A tryptophan stands at the centre of this binding site, on a helix flanked by lysines and an arginine. The target is a helix-turn-helix transcriptional regulator from Bacilli, and the binder is a three-helix minibinder of 70 residues.

Target sequence: MVLKKLEKIRKESGKTFQDVANNAGLTKEFYWMIEKGKRKLSYENAVRIALVFGKEPDDIFLESELTKTEFTDGKEIVK

Starting binder: QSEEDRMDRAIIARILKLGLRKFRRDPRKNRRNIRLTERLLRGVRAGVPLEEVFPNDTTLEAIGDFAMAQ

A model of the two together, with the target as the first chain:
Amino acid sequence: MVLKKLEKIRKESGKTFQDVANNAGLTKEFYWMIEKGKRKLSYENAVRIALVFGKEPDDIFLESELTKTEFTDGKEIVK
Amino acid sequence: QSEEDRMDRAIIARILKLGLRKFRRDPRKNRRNIRLTERLLRGVRAGVPLEEVFPNDTTLEAIGDFAMAQ
């Protein structure tokens, strides 16, 4: 599910995926997955992204969009 | 089919390639995941509609998490 508030803020600021990723210290792919709702993010990265827009994490992200644990261990991904 | 779709495909292909590189570190363990990821990458490159390549988000999310994990 796309993070609609984040997408709106980025587009209104005129920033690309690359622009936000660069300023937040993330890869474009990592940021893209966050905005498209395909990856939850740590609070630290939420702070980094919010800072790009001069905002705080609570202004952009729901608590449900943040991860409490960061990690998978390479389990098999068979459909 | 727009410019946004083309950009999404490029990013997805990159994620799949990163996953493949990591799965290929242990090809015996990851044989099924390699085959799956290669098939997905072929579909993306061939222009198959993304909703057909990924009928839900779980496969791409899992590959992306694996590819980007430390």

All structures and outcomes here are computed predictions, and none has been verified by measurement. Each design makes substitutions in the template, meaning the best binder so far, and they carry forward only if that design becomes the new template.

Problem: Could D8E+T59E give the binder a tighter predicted hold on the target?

Solution: No, a looser hold is predicted. Binder D8, in helix 1, lies against target W32 and hydrogen-bonds to it, while binder T59, in helix 3, only grazes the target's tail. The variant cannot be placed reliably. A longer side chain at position 8 may spoil the hydrogen bond, but either substitution could be responsible.

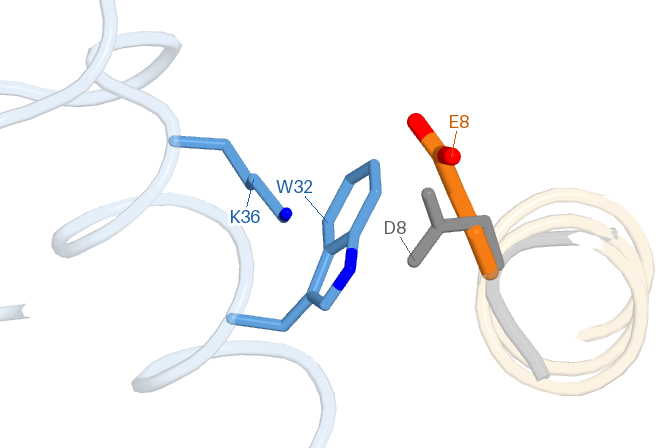
D8E overlaid on the template's pose near target W32 and K36, with the old side chain gray, the new one orange and target residues blue. Each close-up shows one of several predicted models, with close polar atoms joined by dashes; the description keeps to bonds found in a majority of the models.

Problem: Does the D65Q variant still hold onto the target as well as before in the model?

Solution: Yes, about as well, by prediction. Binder D65, in helix 3, forms a salt bridge with target R39. Neutral glutamine gives that up and rests against target T72, so the new contact may offset the lost one.

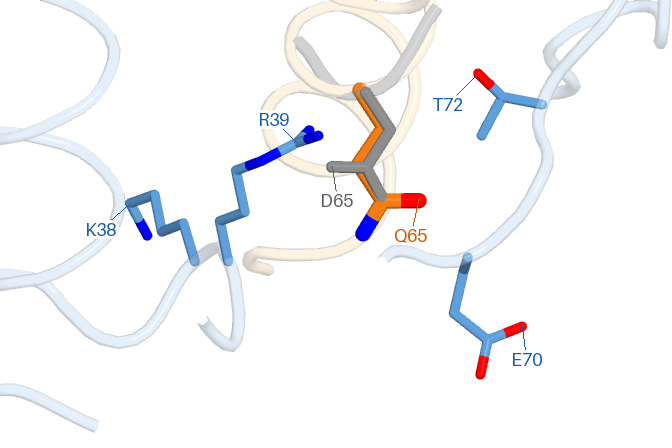
D65Q with target K38, R39, E70 and T72.

Problem: In your opinion, does D57W+I63Y push the predicted affinity up or down?

Solution: Down, the model suggests. In helix 3, binder D57 pairs with the charge of target K38, and binder I63 touches target I77. No dependable binding arrangement emerges for the variant. Losing the salt bridge could explain this, as could the bulk of either aromatic side chain.

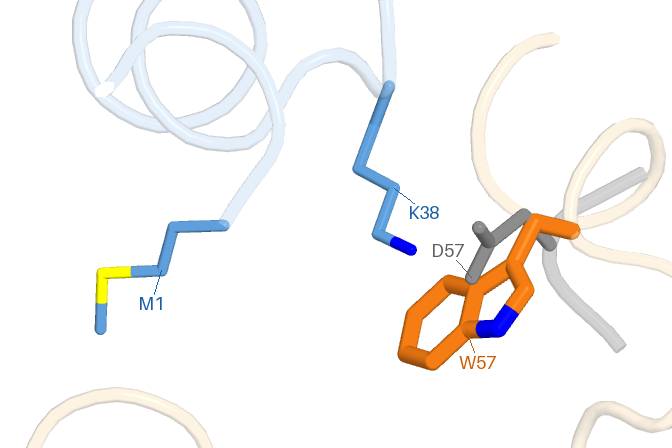
D57W with target M1 and K38.

Problem: Could N33H tighten the binder's modelled grip?

Solution: No, the modelled grip stays similar. Binder N33, in helix 2, touches target I77 and hydrogen-bonds to its backbone. Histidine makes no lasting contact, and the salt bridge from binder R32 to target E76 also disappears. These links to the target's tail therefore seem to contribute little.

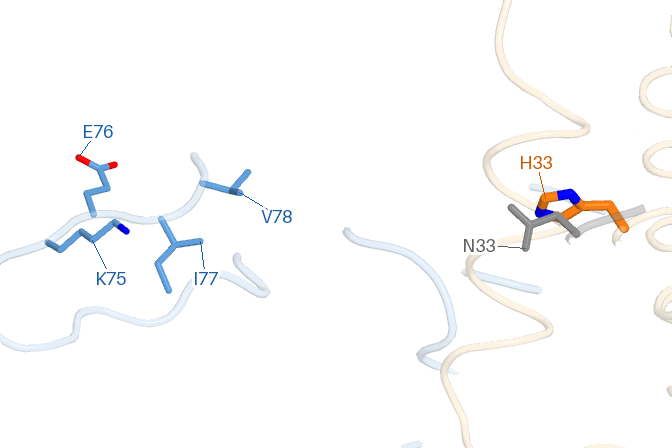
N33H with target K75, E76, I77 and V78.

Problem: Is the M7E variant expected to hold on as well as the template?

Solution: Yes, and the prediction is even better. Binder M7, in helix 1, has no steady partner, whereas glutamate settles against target F17. Meanwhile, binder L60 loses touch with target K38. Glutamate's methylene groups can lie against a ring, and its charge may suit this lysine-rich surface. This design becomes the template.

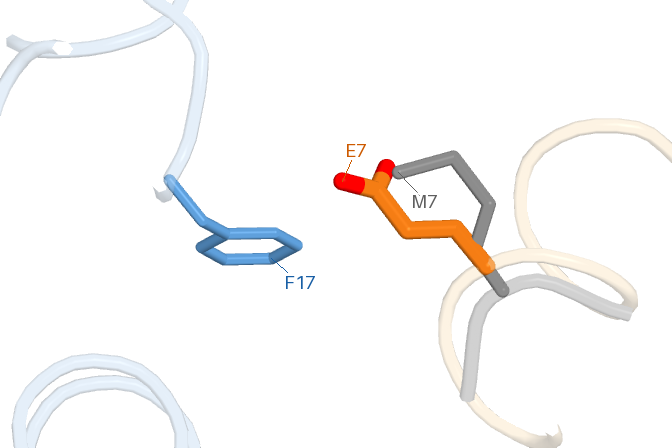
M7E beside target F17.

Problem: Which way would you expect E7H+I15A+E61A to move the computed affinity?

Solution: Down, by a large computed margin. In the template, binder E7 meets target F17, binder I15 in helix 1 nestles among target E29, W32 and M33, and binder E61 in helix 3 leans on target K38. The variant has no trustworthy placement. Alanine at position 15 plausibly leaves a hydrophobic gap, though its share of the loss is not isolated.

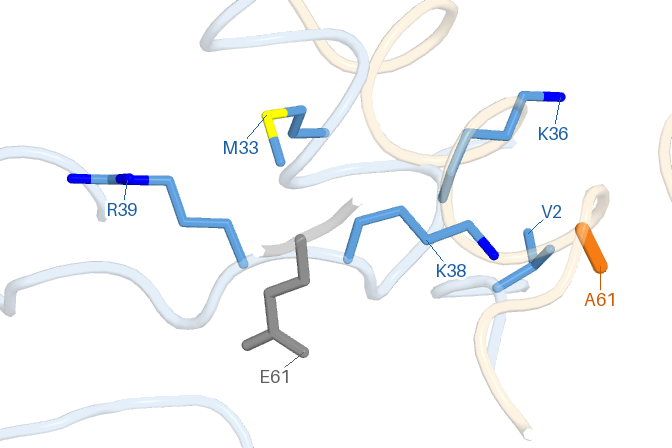
E61A overlaid on the template's pose, with target M33, K36, K38 and R39.

Problem: Could E4V+I15Y give a firmer predicted hold?

Solution: No, a far looser one is expected. Binder E4, in helix 1, forms salt bridges with target K11 and K36, despite the like charge of target E7 nearby. Valine cannot make those bridges, and tyrosine may crowd the space binder I15 fills beside target W32 and M33. Both explanations are inferences, since the variant's position is uncertain.

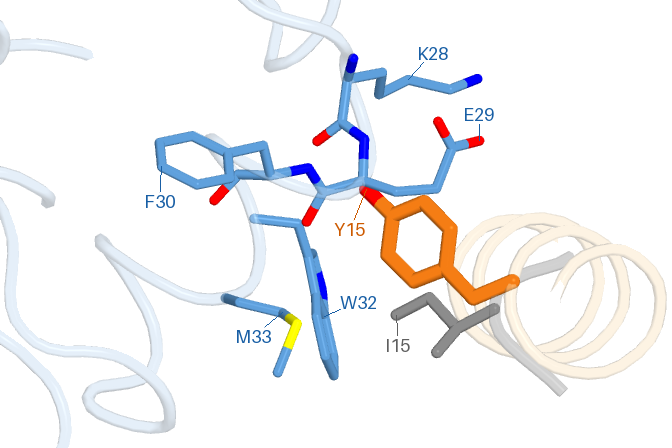
I15Y overlaid on the template's pose, with target E29, W32 and M33.

Problem: Does the E7Y variant keep the template's modelled hold?

Solution: No, it is predicted to hold on less well. Tyrosine lies against target F17, as glutamate does, so that contact alone does not explain the difference. The negative charge at binder position 7 may matter more than pairing one ring with another.

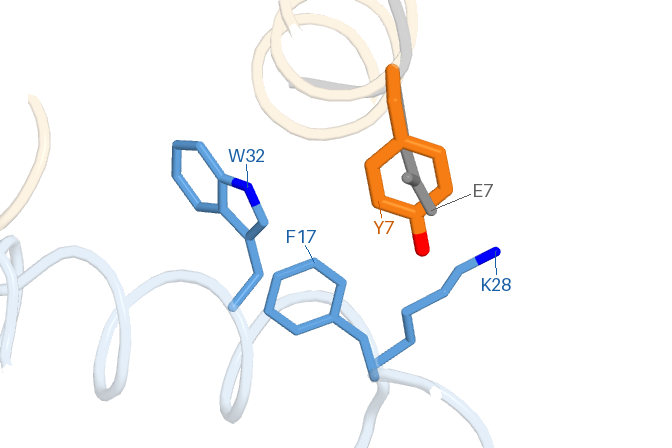
E7Y with target F17, K28 and W32, the template overlaid on the new pose.

Problem: What is your view: does E61L+D65A+M68A raise or lower the predicted affinity?

Solution: It lowers it, in the model. Along helix 3, binder E61 touches target K38, binder D65 pairs with target R39, and binder M68 fits against target E29, F30 and M33. The variant finds no convincing fit. It sheds both acidic groups and hydrophobic bulk, and their effects cannot be separated here.

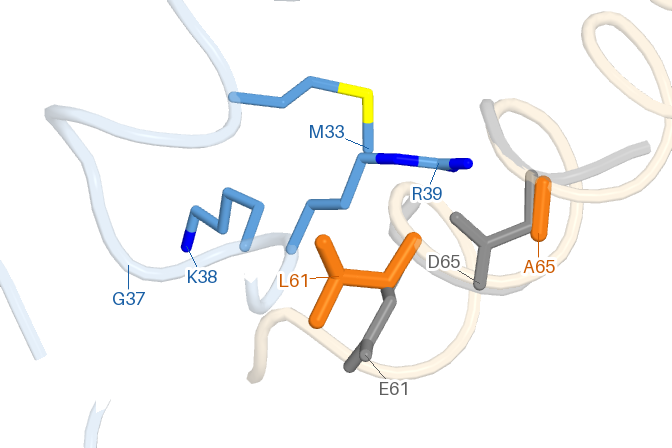
E61L+D65A overlaid on the template's pose, with target M33, G37, K38 and R39.

Problem: Could I11M strengthen the computed hold?

Solution: No, the computed hold loosens. At this helix 1 position, both side chains contact target K28, E29 and W32, but the neighbours rearrange. Binder E7 leaves target F17, and binder R14 leaves target E29 and approaches the like charge of target K28, while binder L18 gains contact with target E29. Branched isoleucine may seat the helix better than flexible methionine.

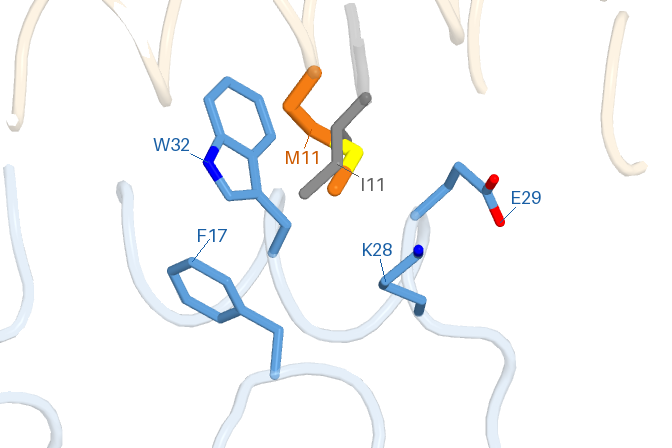
I11M with target F17, K28, E29 and W32.

Problem: Does E7M+D8E+E61A still hold on as well in the model?

Solution: No, less well, by prediction. Binder M7 only brushes target F17. Binder E8 still touches target W32 and pairs with target K36, but lacks aspartate's hydrogen bond to the tryptophan, and binder E4 loses its own bridge to that lysine. Binder A61 keeps contact with target K38, joined by binder L60. Undoing M7E probably accounts for some of the decline.

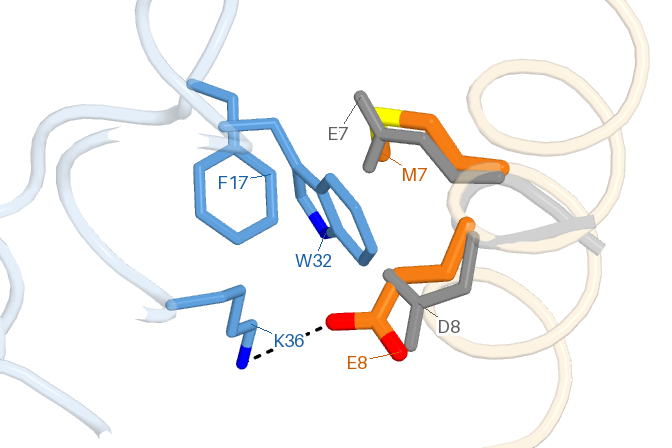
E7M+D8E with target F17, W32 and K36, the template overlaid on the new pose.

Problem: Would you say E7M+G19A sends the expected affinity up or down?

Solution: Down, according to the prediction. Binder G19, in helix 1, has no stable target contact, while binder E7 rests on target F17. The variant's placement is too uncertain to read, but the result agrees with the earlier preference for glutamate over methionine at position 7.

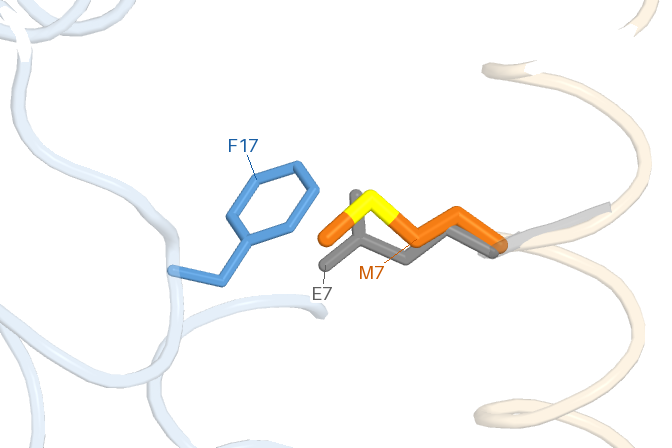
E7M overlaid on the template's pose beside target F17.

Problem: Could E7V+I11R+R14T give the binder a tighter modelled hold?

Solution: No, the modelled hold is much looser. These helix 1 positions together cover target F17, K28, E29 and W32, and no reliable complex emerges once they change. Arginine at position 11 would bring a positive charge into a snug spot near target K28, which is one possible cause among several.

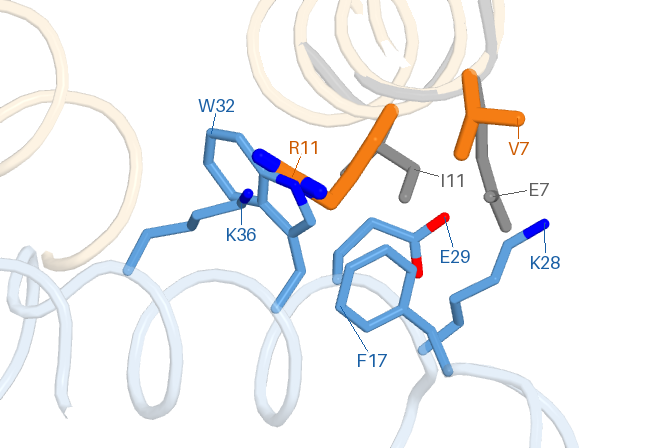
E7V+I11R overlaid on the template's pose, with target F17, K28, E29 and W32.

Problem: Is the M68N variant predicted to hold the target as well as before?

Solution: No, its predicted hold is weaker. Binder M68 reaches from helix 3 to target E29, F30 and M33, whereas the shorter, polar asparagine just skims target F30. This lone substitution suggests that the patch prefers a long, nonpolar side chain.

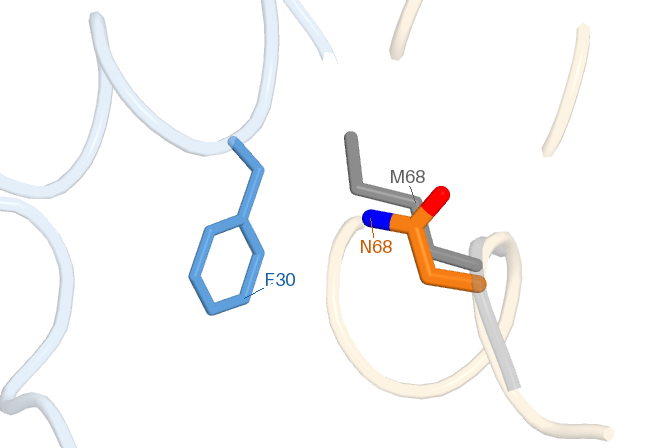
M68N beside target F30, the template overlaid on the new pose.

Problem: In your judgement, does G43A move the computed affinity up or down?

Solution: Neither direction, it seems from the model. Binder position 43, in helix 2, makes no persistent target contact as glycine or alanine. Alanine generally favors helices, but no benefit shows here.

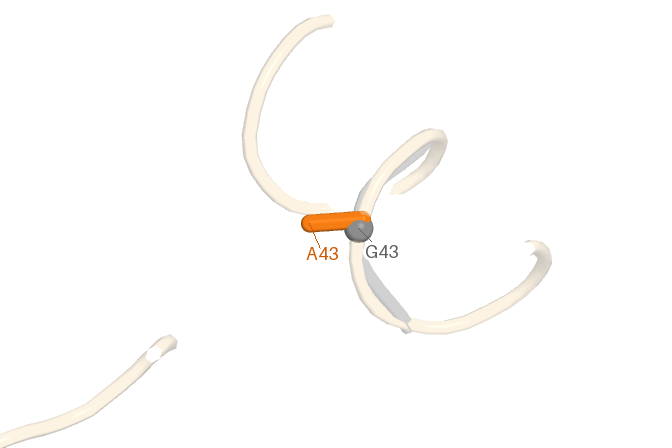
G43A, the template overlaid on the new pose, with no target residue close enough to draw.

Problem: Could G19A alone tighten the predicted hold?

Solution: No, the predicted hold stays similar. Neither residue at this helix 1 position engages the target, although binder D65 picks up a contact with target F71. This points to E7M as the likelier cause of the loss with E7M+G19A.

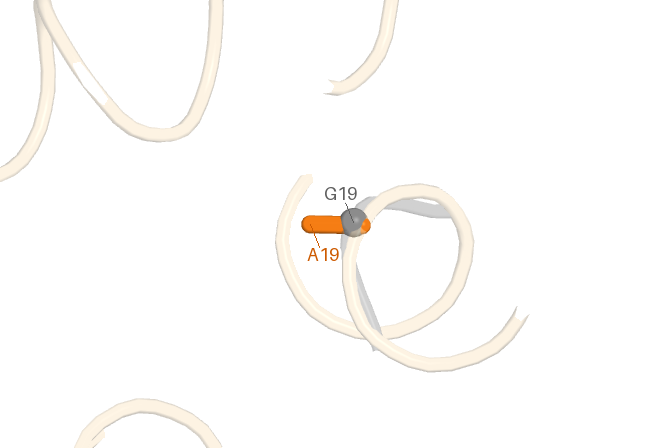
G19A, the template overlaid on the new pose, with no target residue in range.

Problem: Does the K17E+F23Y variant hold on as well as the template in the model?

Solution: Yes, and it is predicted to do even better. Neither helix 1 position has a steady target contact in the template or the variant, but the binder shifts on the target. Direct contacts do not explain the gain, and neither substitution can take sole credit. This design becomes the template, with M7E retained.

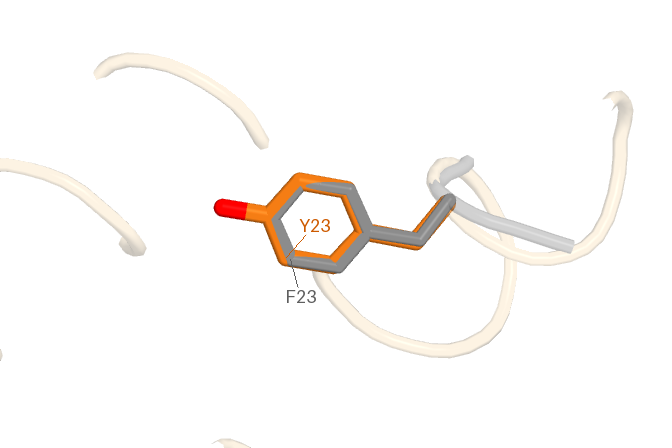
F23Y, with no target residue near enough to show.

Problem: Do you think N56K pushes the modelled affinity up or down?

Solution: Down, and steeply, in the model. Binder N56 sits in the loop before helix 3 without a regular target partner, and the lysine variant cannot be positioned with confidence. The contacts offer no explanation for so large a loss.

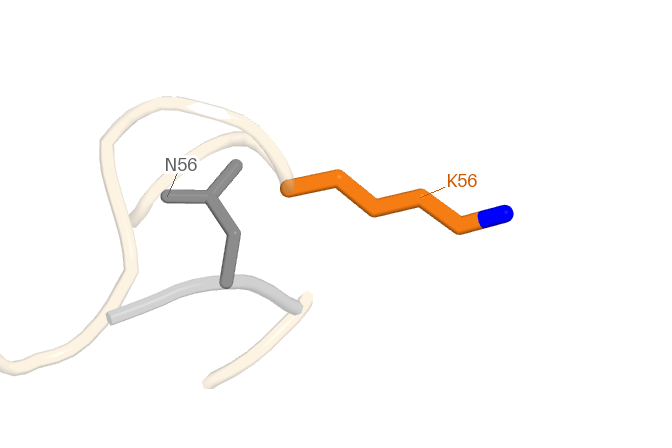
N56K, with no target residue close enough to draw.

Problem: Could D5E+G19A+N56K give the binder a tighter predicted hold?

Solution: Yes, a tighter hold is predicted, and this design becomes the template. Binder positions 5 and 19 in helix 1 and 56 in the loop lack steady target contacts before and after, so the cause is unclear. N56K alone does great harm on the same template, which shows how much a substitution's effect can depend on its company.

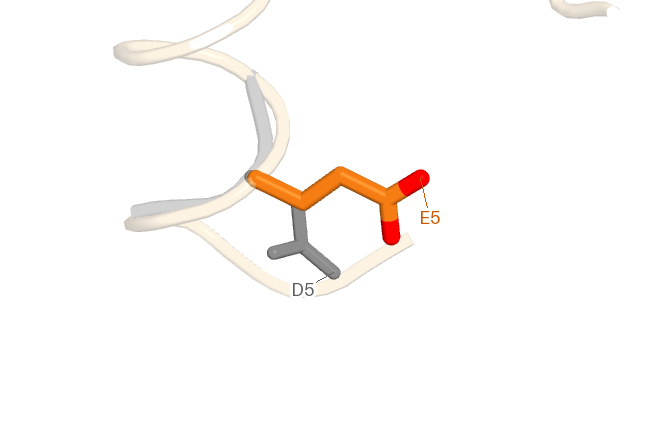
D5E, with no target residue in range.

The best design overall carries D5E+M7E+K17E+G19A+F23Y+N56K. It is predicted to bind far better than the starting binder, with moderate confidence in its modelled interface.

Final binder: QSEEEREDRAIIARILELALRKYRRDPRKNRRNIRLTERLLRGVRAGVPLEEVFPKDTTLEAIGDFAMAQ

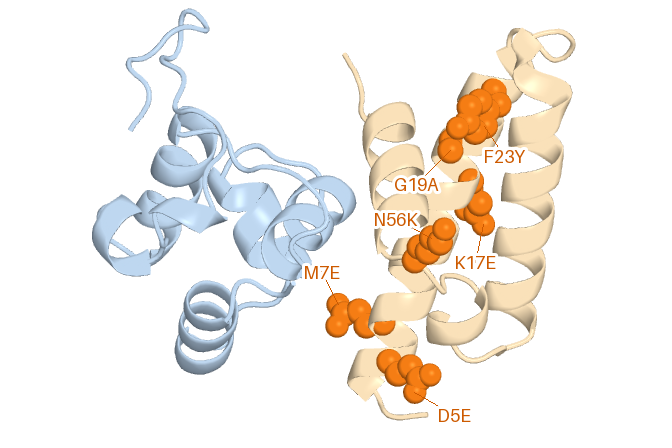
The whole final complex, with the target pale blue, the binder pale orange and side chains that differ from the start as orange spheres.

The predictions favor a binder that surrounds target W32 and its neighbours with nonpolar side chains from helices 1 and 3. Binder I11, I12, I15 and L60 all touch the tryptophan, and binder M68 covers target F30 and M33. Single substitutions support branched isoleucine at position 11 and a long hydrophobic side chain at 68, while the case for isoleucine at 15 rests on combined changes.

Around that core, the predictions favor acidic residues. Binder E7 lies on target F17, and the short binder D8 hydrogen-bonds to target W32 while pairing with target K36. Binder E4 bridges to target K11 and K36, binder D57 and E61 meet target K38, and binder D65 pairs with target R39, although glutamine serves about as well there. Contacts from helix 2 to the target's tail appear dispensable.

The predictions argue against methionine or tyrosine at binder position 7, methionine at 11 and asparagine at 68. Designs that shrink or enlarge binder I15, lengthen D8 or put arginine at 11 also fare poorly, though always alongside other changes. Positions away from the interface can matter too, and are best judged in the combination in which they will be used.